Designing a minibinder for a DUF4440 domain-containing protein

The target is a DUF4440 domain-containing protein from Aquirufa.

Target sequence: MRNGFYLSLLFILLGLSDLHAQTPLDSLHQPIIRFFDGFSQLNTALFRQNTTPDFILLEAGMIWNIDTLVNKVKPNPTIAYERKNSFTFLTSEQKGDVAWVTYWNQAEIHRGDQIRNVRWLESVVLVRQSGRWKIRLMHSTPMPK

Starting binder sequence: DFDELEKELNDHVGNEMLYQAEDAVLKFKQDYAARGITATPEQIEAKKKEVIAATLAFLKSHQ

Modelled complex:
């Protein structure tokens, strides 16, 4: 009877820990995944929620800010649209409130009856602000194909 | 045709601009059809050239 009470409390505490546990890598990777959900969901709020106000994207010899990215993603496509993102994370390192992550990024994009497969090799710098990791800088290299 | 633009635009923002250009031409045709008018091949080609030129100008001006 008395030993069963202690065992029950132990299981409750372990269960609560499991429900709230996140790995440090998960907290670095989720902002990246959610940023790209902005493209797949056509939800530009996800771009702003996962970036710092001074975010910059460097790609294809161009420098983009968040306002440009938000302007170029339209919520009402003229034809049927579906996008599947996938990631292969390579390095994820942290020093204090600064982190850097490298990864392969690819998307399968359906527009009507057309399918495009695109791949990028990317790196990001993240900063921790108010307990959350946000992307400060992204460099992307589009892969030819 | 948009095939040339697609070869040049494989970056994240470039893909979205390609889709906007394609959608603009589709909407142009739809606006004509809603008035009972079929856009001519010449009108469609002129619209394509317009949106491609605007896309390229935007890319050149951005830094």
């Amino acid at each position: 009877m008395r030993n069963g009470f202690y065992l029950s409390l132990l299981f409750i505490l372990l269960g609560l820990s499991d429900l709230h546990a996140q790995t440090p890598l998960d907290s670095l990777h989720q902002p990246i995944i959610r940023f790209f959900d902005g493209f797949s969901q056509l939800n530009t709020a996800l771009f702003r929620q996962n970036t710092t106000p001074d975010f910059i994207l460097l790609e294809a010899g161009m420098i983009w800010n968040i306002d440009t990215l938000v302007n170029k993603v339209k919520p009402n496509p003229t034809i049927a649209y579906e996008r599947k993102n996938s990631f292969t994370f390579l390095t994820s390192e942290q020093k204090g409130d600064v982190a850097w992550v490298t990864y392969w990024n690819q998307a399968e994009i359906h527009r009507g009856d057309q399918i495009r497969n695109v791949r990028w090799l990317e790196s990001v710098v993240l900063v921790r602000q108010s307990g959350r990791w946000k992307i400060r800088l992204m460099h992307s290299t589009p892969m030819p194909k | 045709d948009f095939d040339e633009l697609e070869k040049e635009l494989n970056d994240h923002v470039g893909n979205e601009m390609l889709y906007q250009a394609e959608d603009a031409v589709l909407k142009f045709k739809q606006d004509y059809a809603a008035r009972g008018i079929t856009a001519t091949p010449e009108q469609i080609e002129a619209k394509k050239k317009e949106v491609i030129a605007a896309t390229l100008a935007f890319l050149k001006s951005h830094q």

All structures and binding outcomes here are computed, and none has been measured.

Round 1. The starting binder is the first template, the best design so far. Its loop residue Asp11 lies against target Ala60 and the like-charged Glu59. What is the expected effect of lysine in place of Asp11? Prediction: Greatly diminished binding. The model cannot place the binder reliably. Lysine offers a complementary charge, so its length may be the problem.

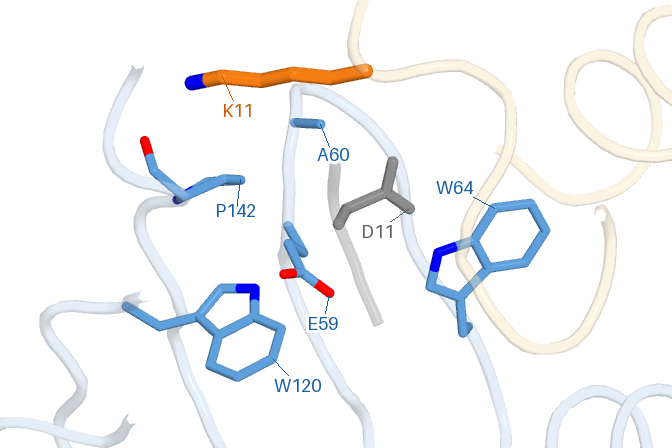
Lysine in place of Asp11, overlaid on the template's pose, with the old side chain gray, the new one orange and target residues, including Glu59 and Ala60, blue. Each close-up shows one of several predicted models, with close polar atoms joined by dashes; the text goes by what most predictions agree on, which may be fewer bonds.

Round 2. Binder Glu16 touches target Phe39, Lys72 and Val73, while binder Gln20 touches target Lys74 and hydrogen-bonds to the Lys72 backbone. Do aspartate in place of Glu16 and methionine in place of Gln20 weaken the interaction? Prediction: Yes, severely. No dependable complex emerges. Aspartate may fall short, and methionine cannot replace glutamine's hydrogen bond, but either mutation could be responsible.

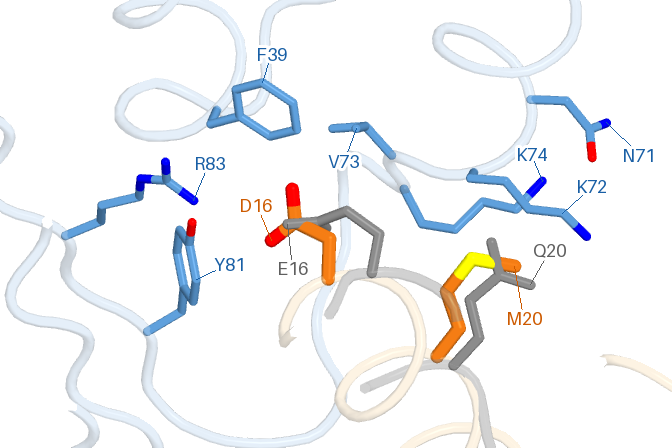
Aspartate in place of Glu16 and methionine in place of Gln20, overlaid on the template's pose beside target Phe39 and Lys72.

Round 3. Binder Asp11 still sits against target Glu59 and Ala60. Is glycine in place of Asp11 better, worse or a tie? Prediction: Better. Gly11 only grazes the target, while neighboring His12 gains contact with target Phe39 and a hydrogen bond to target Arg83. Removing the side chain probably relieves repulsion and lets the loop settle. Gly11 joins the template.

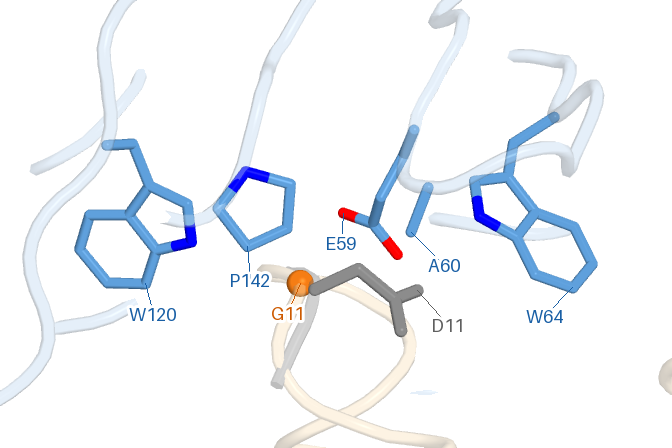
Glycine in place of Asp11, near target Glu59, Trp120 and Pro142.

Round 4. Binder Tyr19 rests on target Ile109 and Arg111 and hydrogen-bonds to Arg116. Would glutamine in place of Tyr19 be an upgrade? Prediction: No, a downgrade. Glutamine keeps only the Arg111 contact, suggesting that this patch prefers a broad aromatic ring.

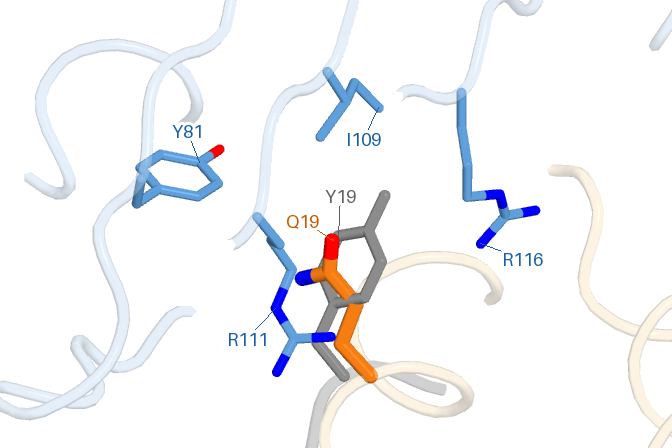
Glutamine in place of Tyr19, near target Ile109, Arg111 and Arg116.

Round 5. Binder His12 nestles against target Phe36, Phe39 and Trp120 and hydrogen-bonds to Arg83 and Glu122. Binder Val13 touches target Trp64 and Lys72. Is binding preserved, improved or reduced with methionine in place of His12 and leucine in place of Val13? Prediction: Reduced. Met12 adds target Leu57 and Leu13 adds target Leu69, but histidine's side-chain hydrogen bonds disappear. Extra nonpolar contact may not repay that loss, although neither mutation is tested alone.

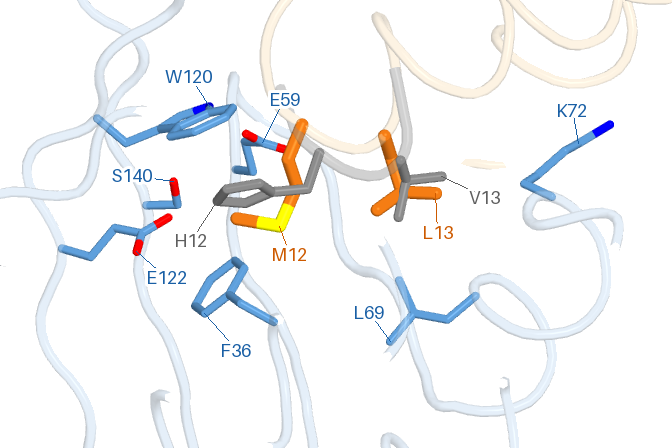
Methionine in place of His12 and leucine in place of Val13, near target Phe36, Leu69 and Glu122.

Round 6. Binder Asn15 hydrogen-bonds to target Arg116, and binder Leu26 skims target Thr78 and Ile79. Are leucine in place of Asn15 and glutamate in place of Leu26 together positive, negative or null for affinity? Prediction: Positive, most likely. Leu15 meets target Trp120, while Glu26 has no lasting target contact. Nonpolar packing on tryptophan could explain the gain, but the credit belongs to the pair. Both enter the template.

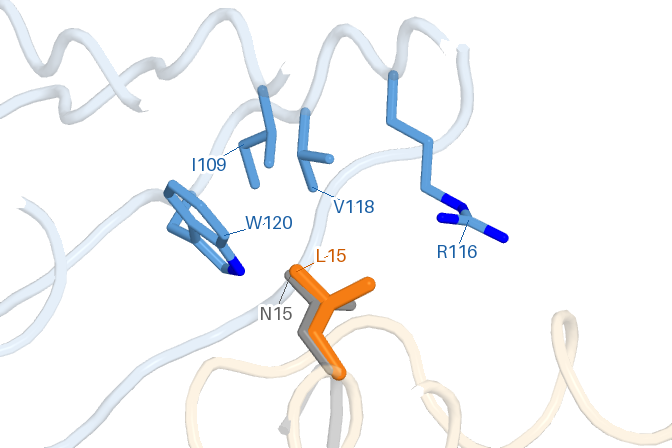
Leucine in place of Asn15, near target Arg116, Val118 and Trp120.

Round 7. Binder Phe58 leans on target Trp64 and Lys72. What effect is expected from aspartate in place of Phe58? Prediction: Essentially none. Asp58 forms a salt bridge with target Lys72, which plausibly offsets the lost ring packing. The template keeps Phe58.

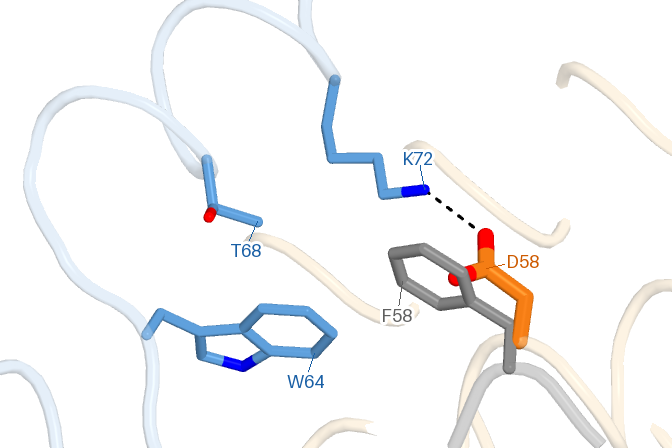
Aspartate in place of Phe58, near target Trp64 and Lys72.

Round 8. Binder Asp23 hydrogen-bonds to target Asn76 and pairs with Arg111. Binder His62 touches target Trp64 and shares a backbone hydrogen bond with target Ile63. Do leucine in place of Asp23 and tyrosine in place of His62 weaken the interaction? Prediction: Yes, they weaken it. Leu23 hardly reaches the target, and Tyr62 retains the Trp64 contact without the backbone bond. Lost polar interactions at either site could account for this.

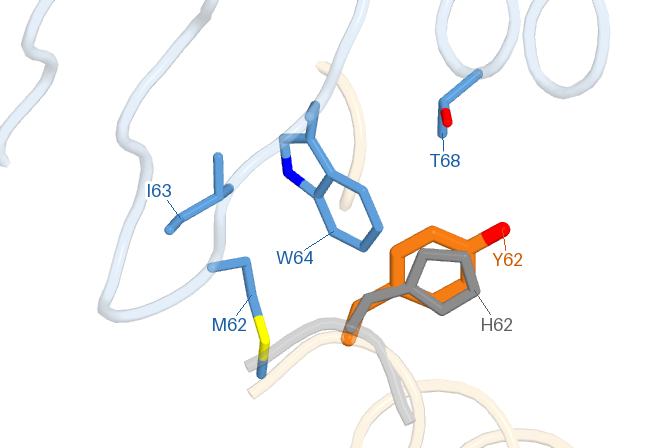
Tyrosine in place of His62, near target Ile63 and Trp64.

Round 9. Binder Tyr19 now touches target Arg111, binder Phe58 touches target Trp64 and Lys72, and binder Leu59 touches target Met62 and Trp64. Would tryptophan in place of Tyr19, aspartate in place of Phe58 and tyrosine in place of Leu59 be an upgrade? Prediction: Yes, an upgrade. Trp19 spans target Tyr81, Ile109 and Arg111, and Asp58 pairs with target Lys72. Tyr59 keeps leucine's contacts, adds target Ala60 and hydrogen-bonds to target Glu59. Since Asp58 alone ties, one or both new rings probably supply the gain. All three enter the template.

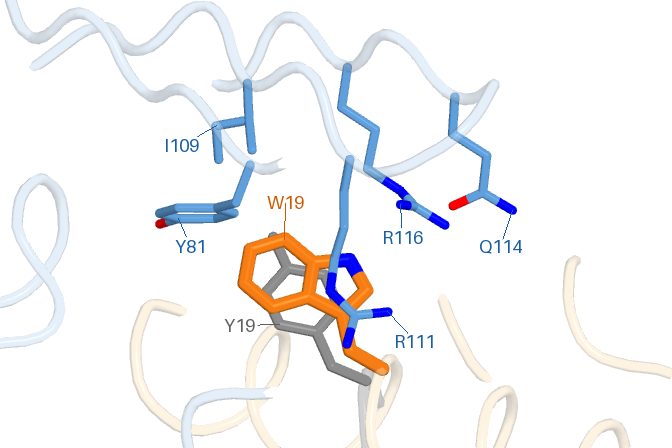
Tryptophan in place of Tyr19, near target Tyr81, Ile109 and Arg111.

Round 10. Binder Asn10 touches target Pro142 and makes a backbone hydrogen bond to Trp120. Binder Met17 lies along target Lys72. Is binding preserved, improved or reduced with tyrosine in place of Asn10 and leucine in place of Met17? Prediction: Reduced. Tyr10 keeps asparagine's contacts and adds target Met143, but Leu17 scarcely meets Lys72. Leucine's shorter reach may matter, though tyrosine could also carry a cost.

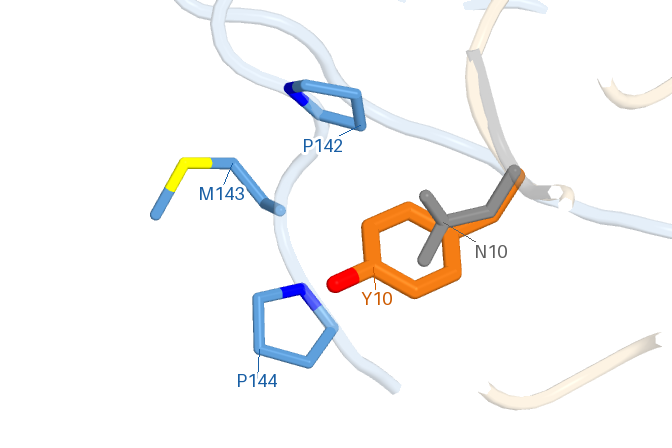
Tyrosine in place of Asn10, near target Pro142 and Met143.

Round 11. Binder Leu15 now only brushes target Ile109, Arg116, Val118 and Trp120, and binder Lys60 grazes target Met62. How do phenylalanine in place of Leu15 and glutamate in place of Lys60 rate for affinity? Prediction: Null, most likely. Phe15 sits closer against target Arg116, Val118 and Trp120, as does Glu60 against target Met62. The contacts do not explain the tie, and neither mutation is kept.

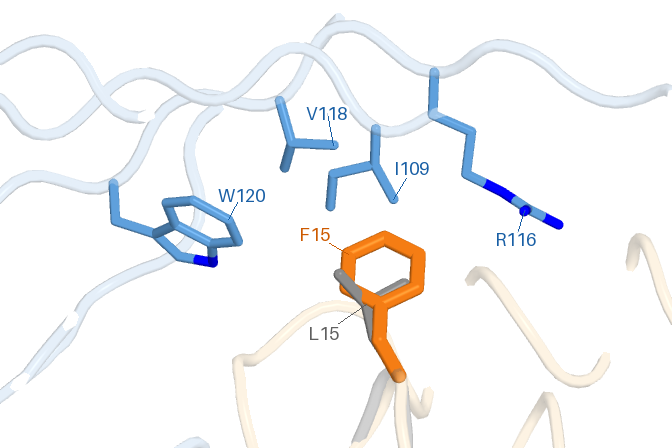
Phenylalanine in place of Leu15, near target Arg116, Val118 and Trp120.

Round 12. Binder Met17 rests against target Lys72. What is the expected effect of tryptophan in place of Met17? Prediction: No appreciable change. Trp17 touches target Trp64 as well as Lys72, but binder Gln20 shifts its hydrogen bond off the Lys72 backbone and loses target Lys74. The gains and losses may cancel. Met17 stays.

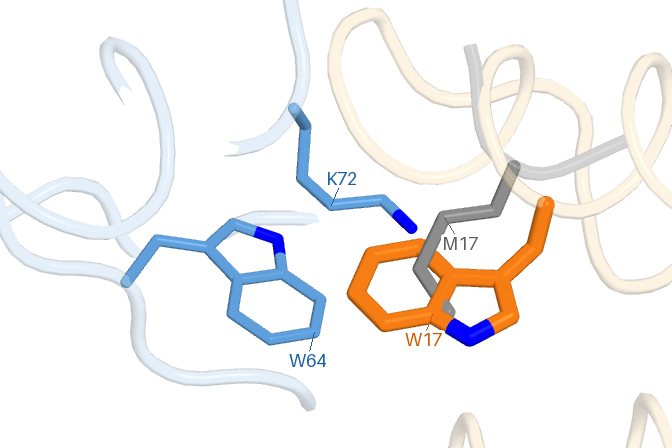
Tryptophan in place of Met17, near target Trp64 and Lys72.

Round 13. Binder Leu15 skims the patch around target Val118. Binder His62 touches target Met62, Trp64 and Thr68 and bonds to the target's Ile63 backbone, while binder Gln63 touches target Met62. Do valine in place of Leu15, tryptophan in place of His62 and valine in place of Gln63 weaken the interaction? Prediction: Yes, greatly. Val15 meets target Ile109, Trp62 meets target Met62 and Ile63, and Val63 meets target Asn65 and Thr68. The binder's tail loses its backbone bond and Trp64 contact, a plausible cause, though no mutation is isolated.

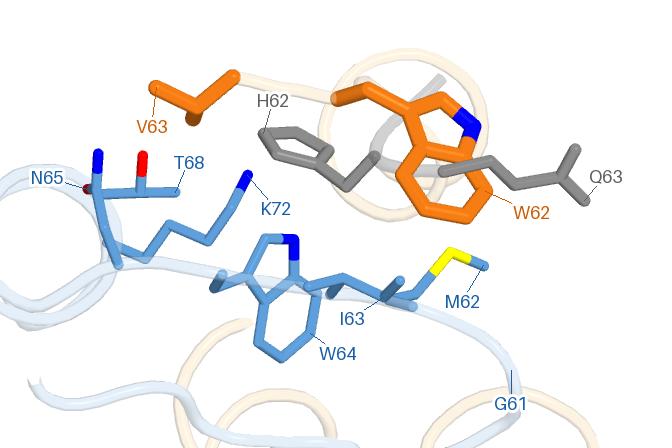
Tryptophan in place of His62 and valine in place of Gln63, near target Met62, Trp64 and Asn65.

Round 14. Binder Gly11 lightly contacts target Glu59, Trp120 and Pro142. Is asparagine in place of Gly11 better, worse or a tie? Prediction: Far worse. Asn11 presses on target Glu59 and Ala60, while binder Asn10 and His12 lose hydrogen bonds to target Trp120 and Arg83, respectively. Even an uncharged side chain seems to disturb this loop, pointing to limited room or a backbone shape that suits glycine.

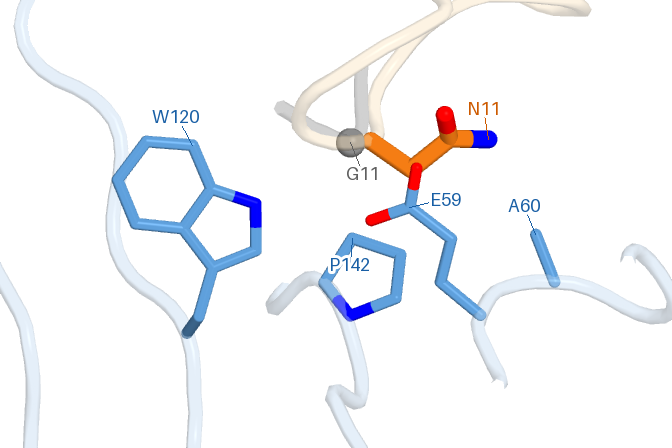
Asparagine in place of Gly11, near target Glu59 and Ala60.

Round 15. Binder Glu22 and Asp23 form salt bridges with target Arg116 and Arg111, respectively, and Asp23 hydrogen-bonds to target Asn76. Would leucine in place of Glu22 and glutamate in place of Asp23 be an upgrade? Prediction: No, a downgrade. Leu22 merely brushes target Gln114. Glu23 keeps the Arg111 bridge and touches target Ile79 but loses Asn76. Either missing polar link could explain the decline.

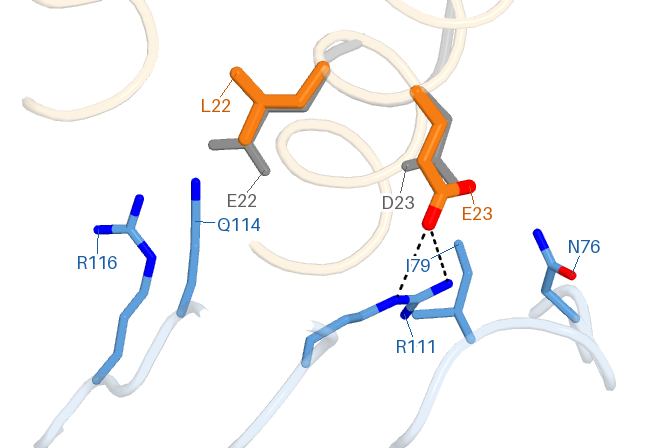
Leucine in place of Glu22 and glutamate in place of Asp23, near target Asn76, Arg111 and Arg116.

Round 16. Binder His12 bonds to target Arg83 and Glu122 amid aromatic rings. Binder Val13 touches target Glu59, Trp64 and Lys72, and binder Glu16 touches target Phe39 and Val73. Is binding preserved, improved or reduced with methionine in place of His12, lysine in place of Val13 and tryptophan in place of Glu16? Prediction: Sharply reduced. The model finds no convincing arrangement. Lost hydrogen bonds and added bulk may together overwhelm this closely fitted stretch.

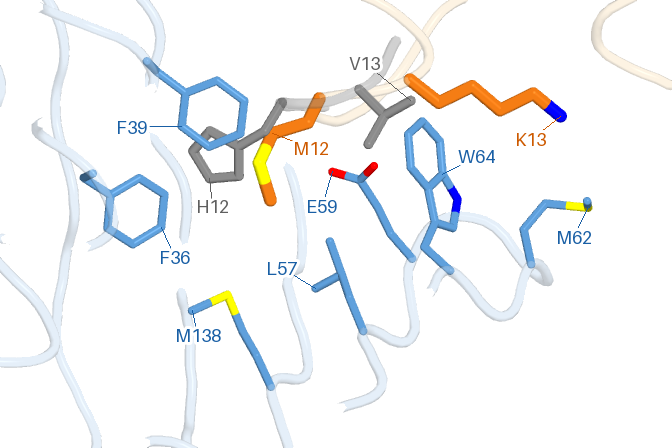
Methionine in place of His12 and lysine in place of Val13, near target Phe36, Glu59 and Trp64.

Round 17. Binder His62 contacts target Met62, Trp64 and Thr68, with a backbone bond to target Ile63. Is valine in place of His62 positive, negative or null for affinity? Prediction: Strongly negative, most likely. Val62 makes no persistent target contact, and binder Tyr59 and Gln63 both lose target Met62. Histidine appears to anchor the tail in a way that short, branched valine cannot.

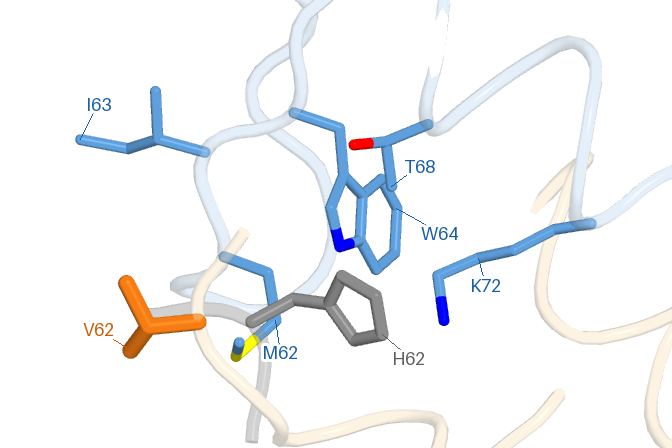
Valine in place of His62, near target Met62, Trp64 and Thr68.

Round 18. Binder Gly11 grazes target Glu59, and binder Leu15 lightly touches target Ile109, Arg116, Val118 and Trp120. What effect is expected from glutamate in place of Gly11 and histidine in place of Leu15? Prediction: Greatly diminished binding. The binder has no well-defined placement. Glutamate restores bulk and negative charge beside target Glu59, a likely cause given the other mutations there, though His15 may contribute.

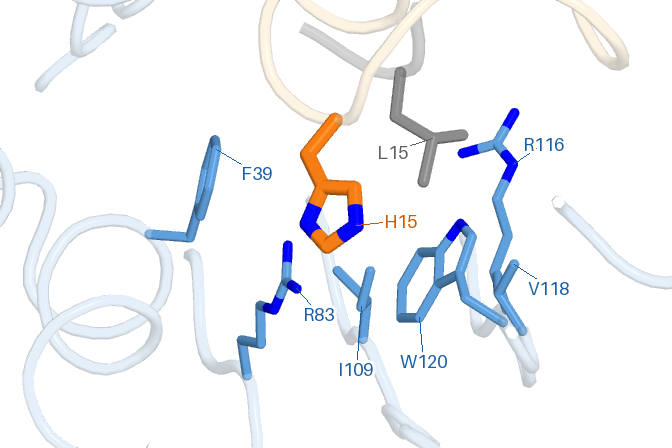
Histidine in place of Leu15, overlaid on the template's pose beside target Ile109, Val118 and Trp120.

The best design is the template from round 9, predicted to bind far better than the start. It carries Gly11, Leu15, Trp19, Glu26, Asp58 and Tyr59.

Final binder sequence: DFDELEKELNGHVGLEMLWQAEDAVEKFKQDYAARGITATPEQIEAKKKEVIAATLADYKSHQ

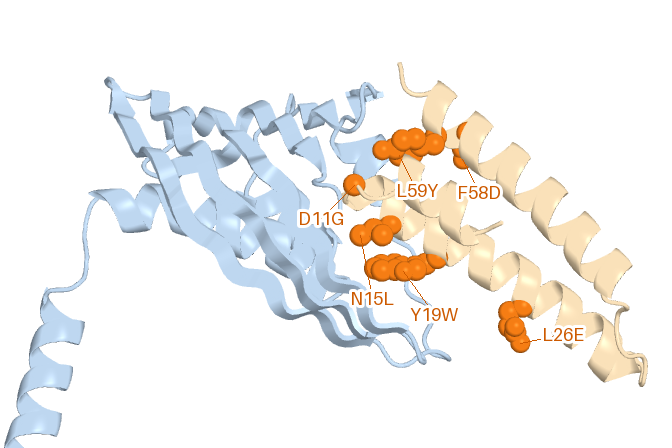
The final complex, with the target pale blue, the binder pale orange and side chains that differ from the start as orange spheres.

The predictions favor an interface built around binder positions 10 to 14, with backbone hydrogen bonds to target Trp120 and Glu59. Glycine suits position 11, and histidine at 12 combines aromatic packing with hydrogen bonds to target Arg83 and Glu122. Along the binder's second helix, they favor a large aromatic at 19 against target Tyr81, Ile109 and Arg111. Evidence from combined mutations also supports binder Val13, Glu16 and Gln20, leucine or phenylalanine at 15, and Glu22 and Asp23 facing the target's arginines.

At the binder's far end, the predictions favor His62 and probably Tyr59 against target Met62 and Trp64. Binder position 17 accepts methionine or tryptophan, and 58 accepts phenylalanine or aspartate. They disfavor adding a side chain at 11, removing the ring at 19, replacing either histidine, or giving up the polar links at 20, 22 and 23 for nonpolar side chains.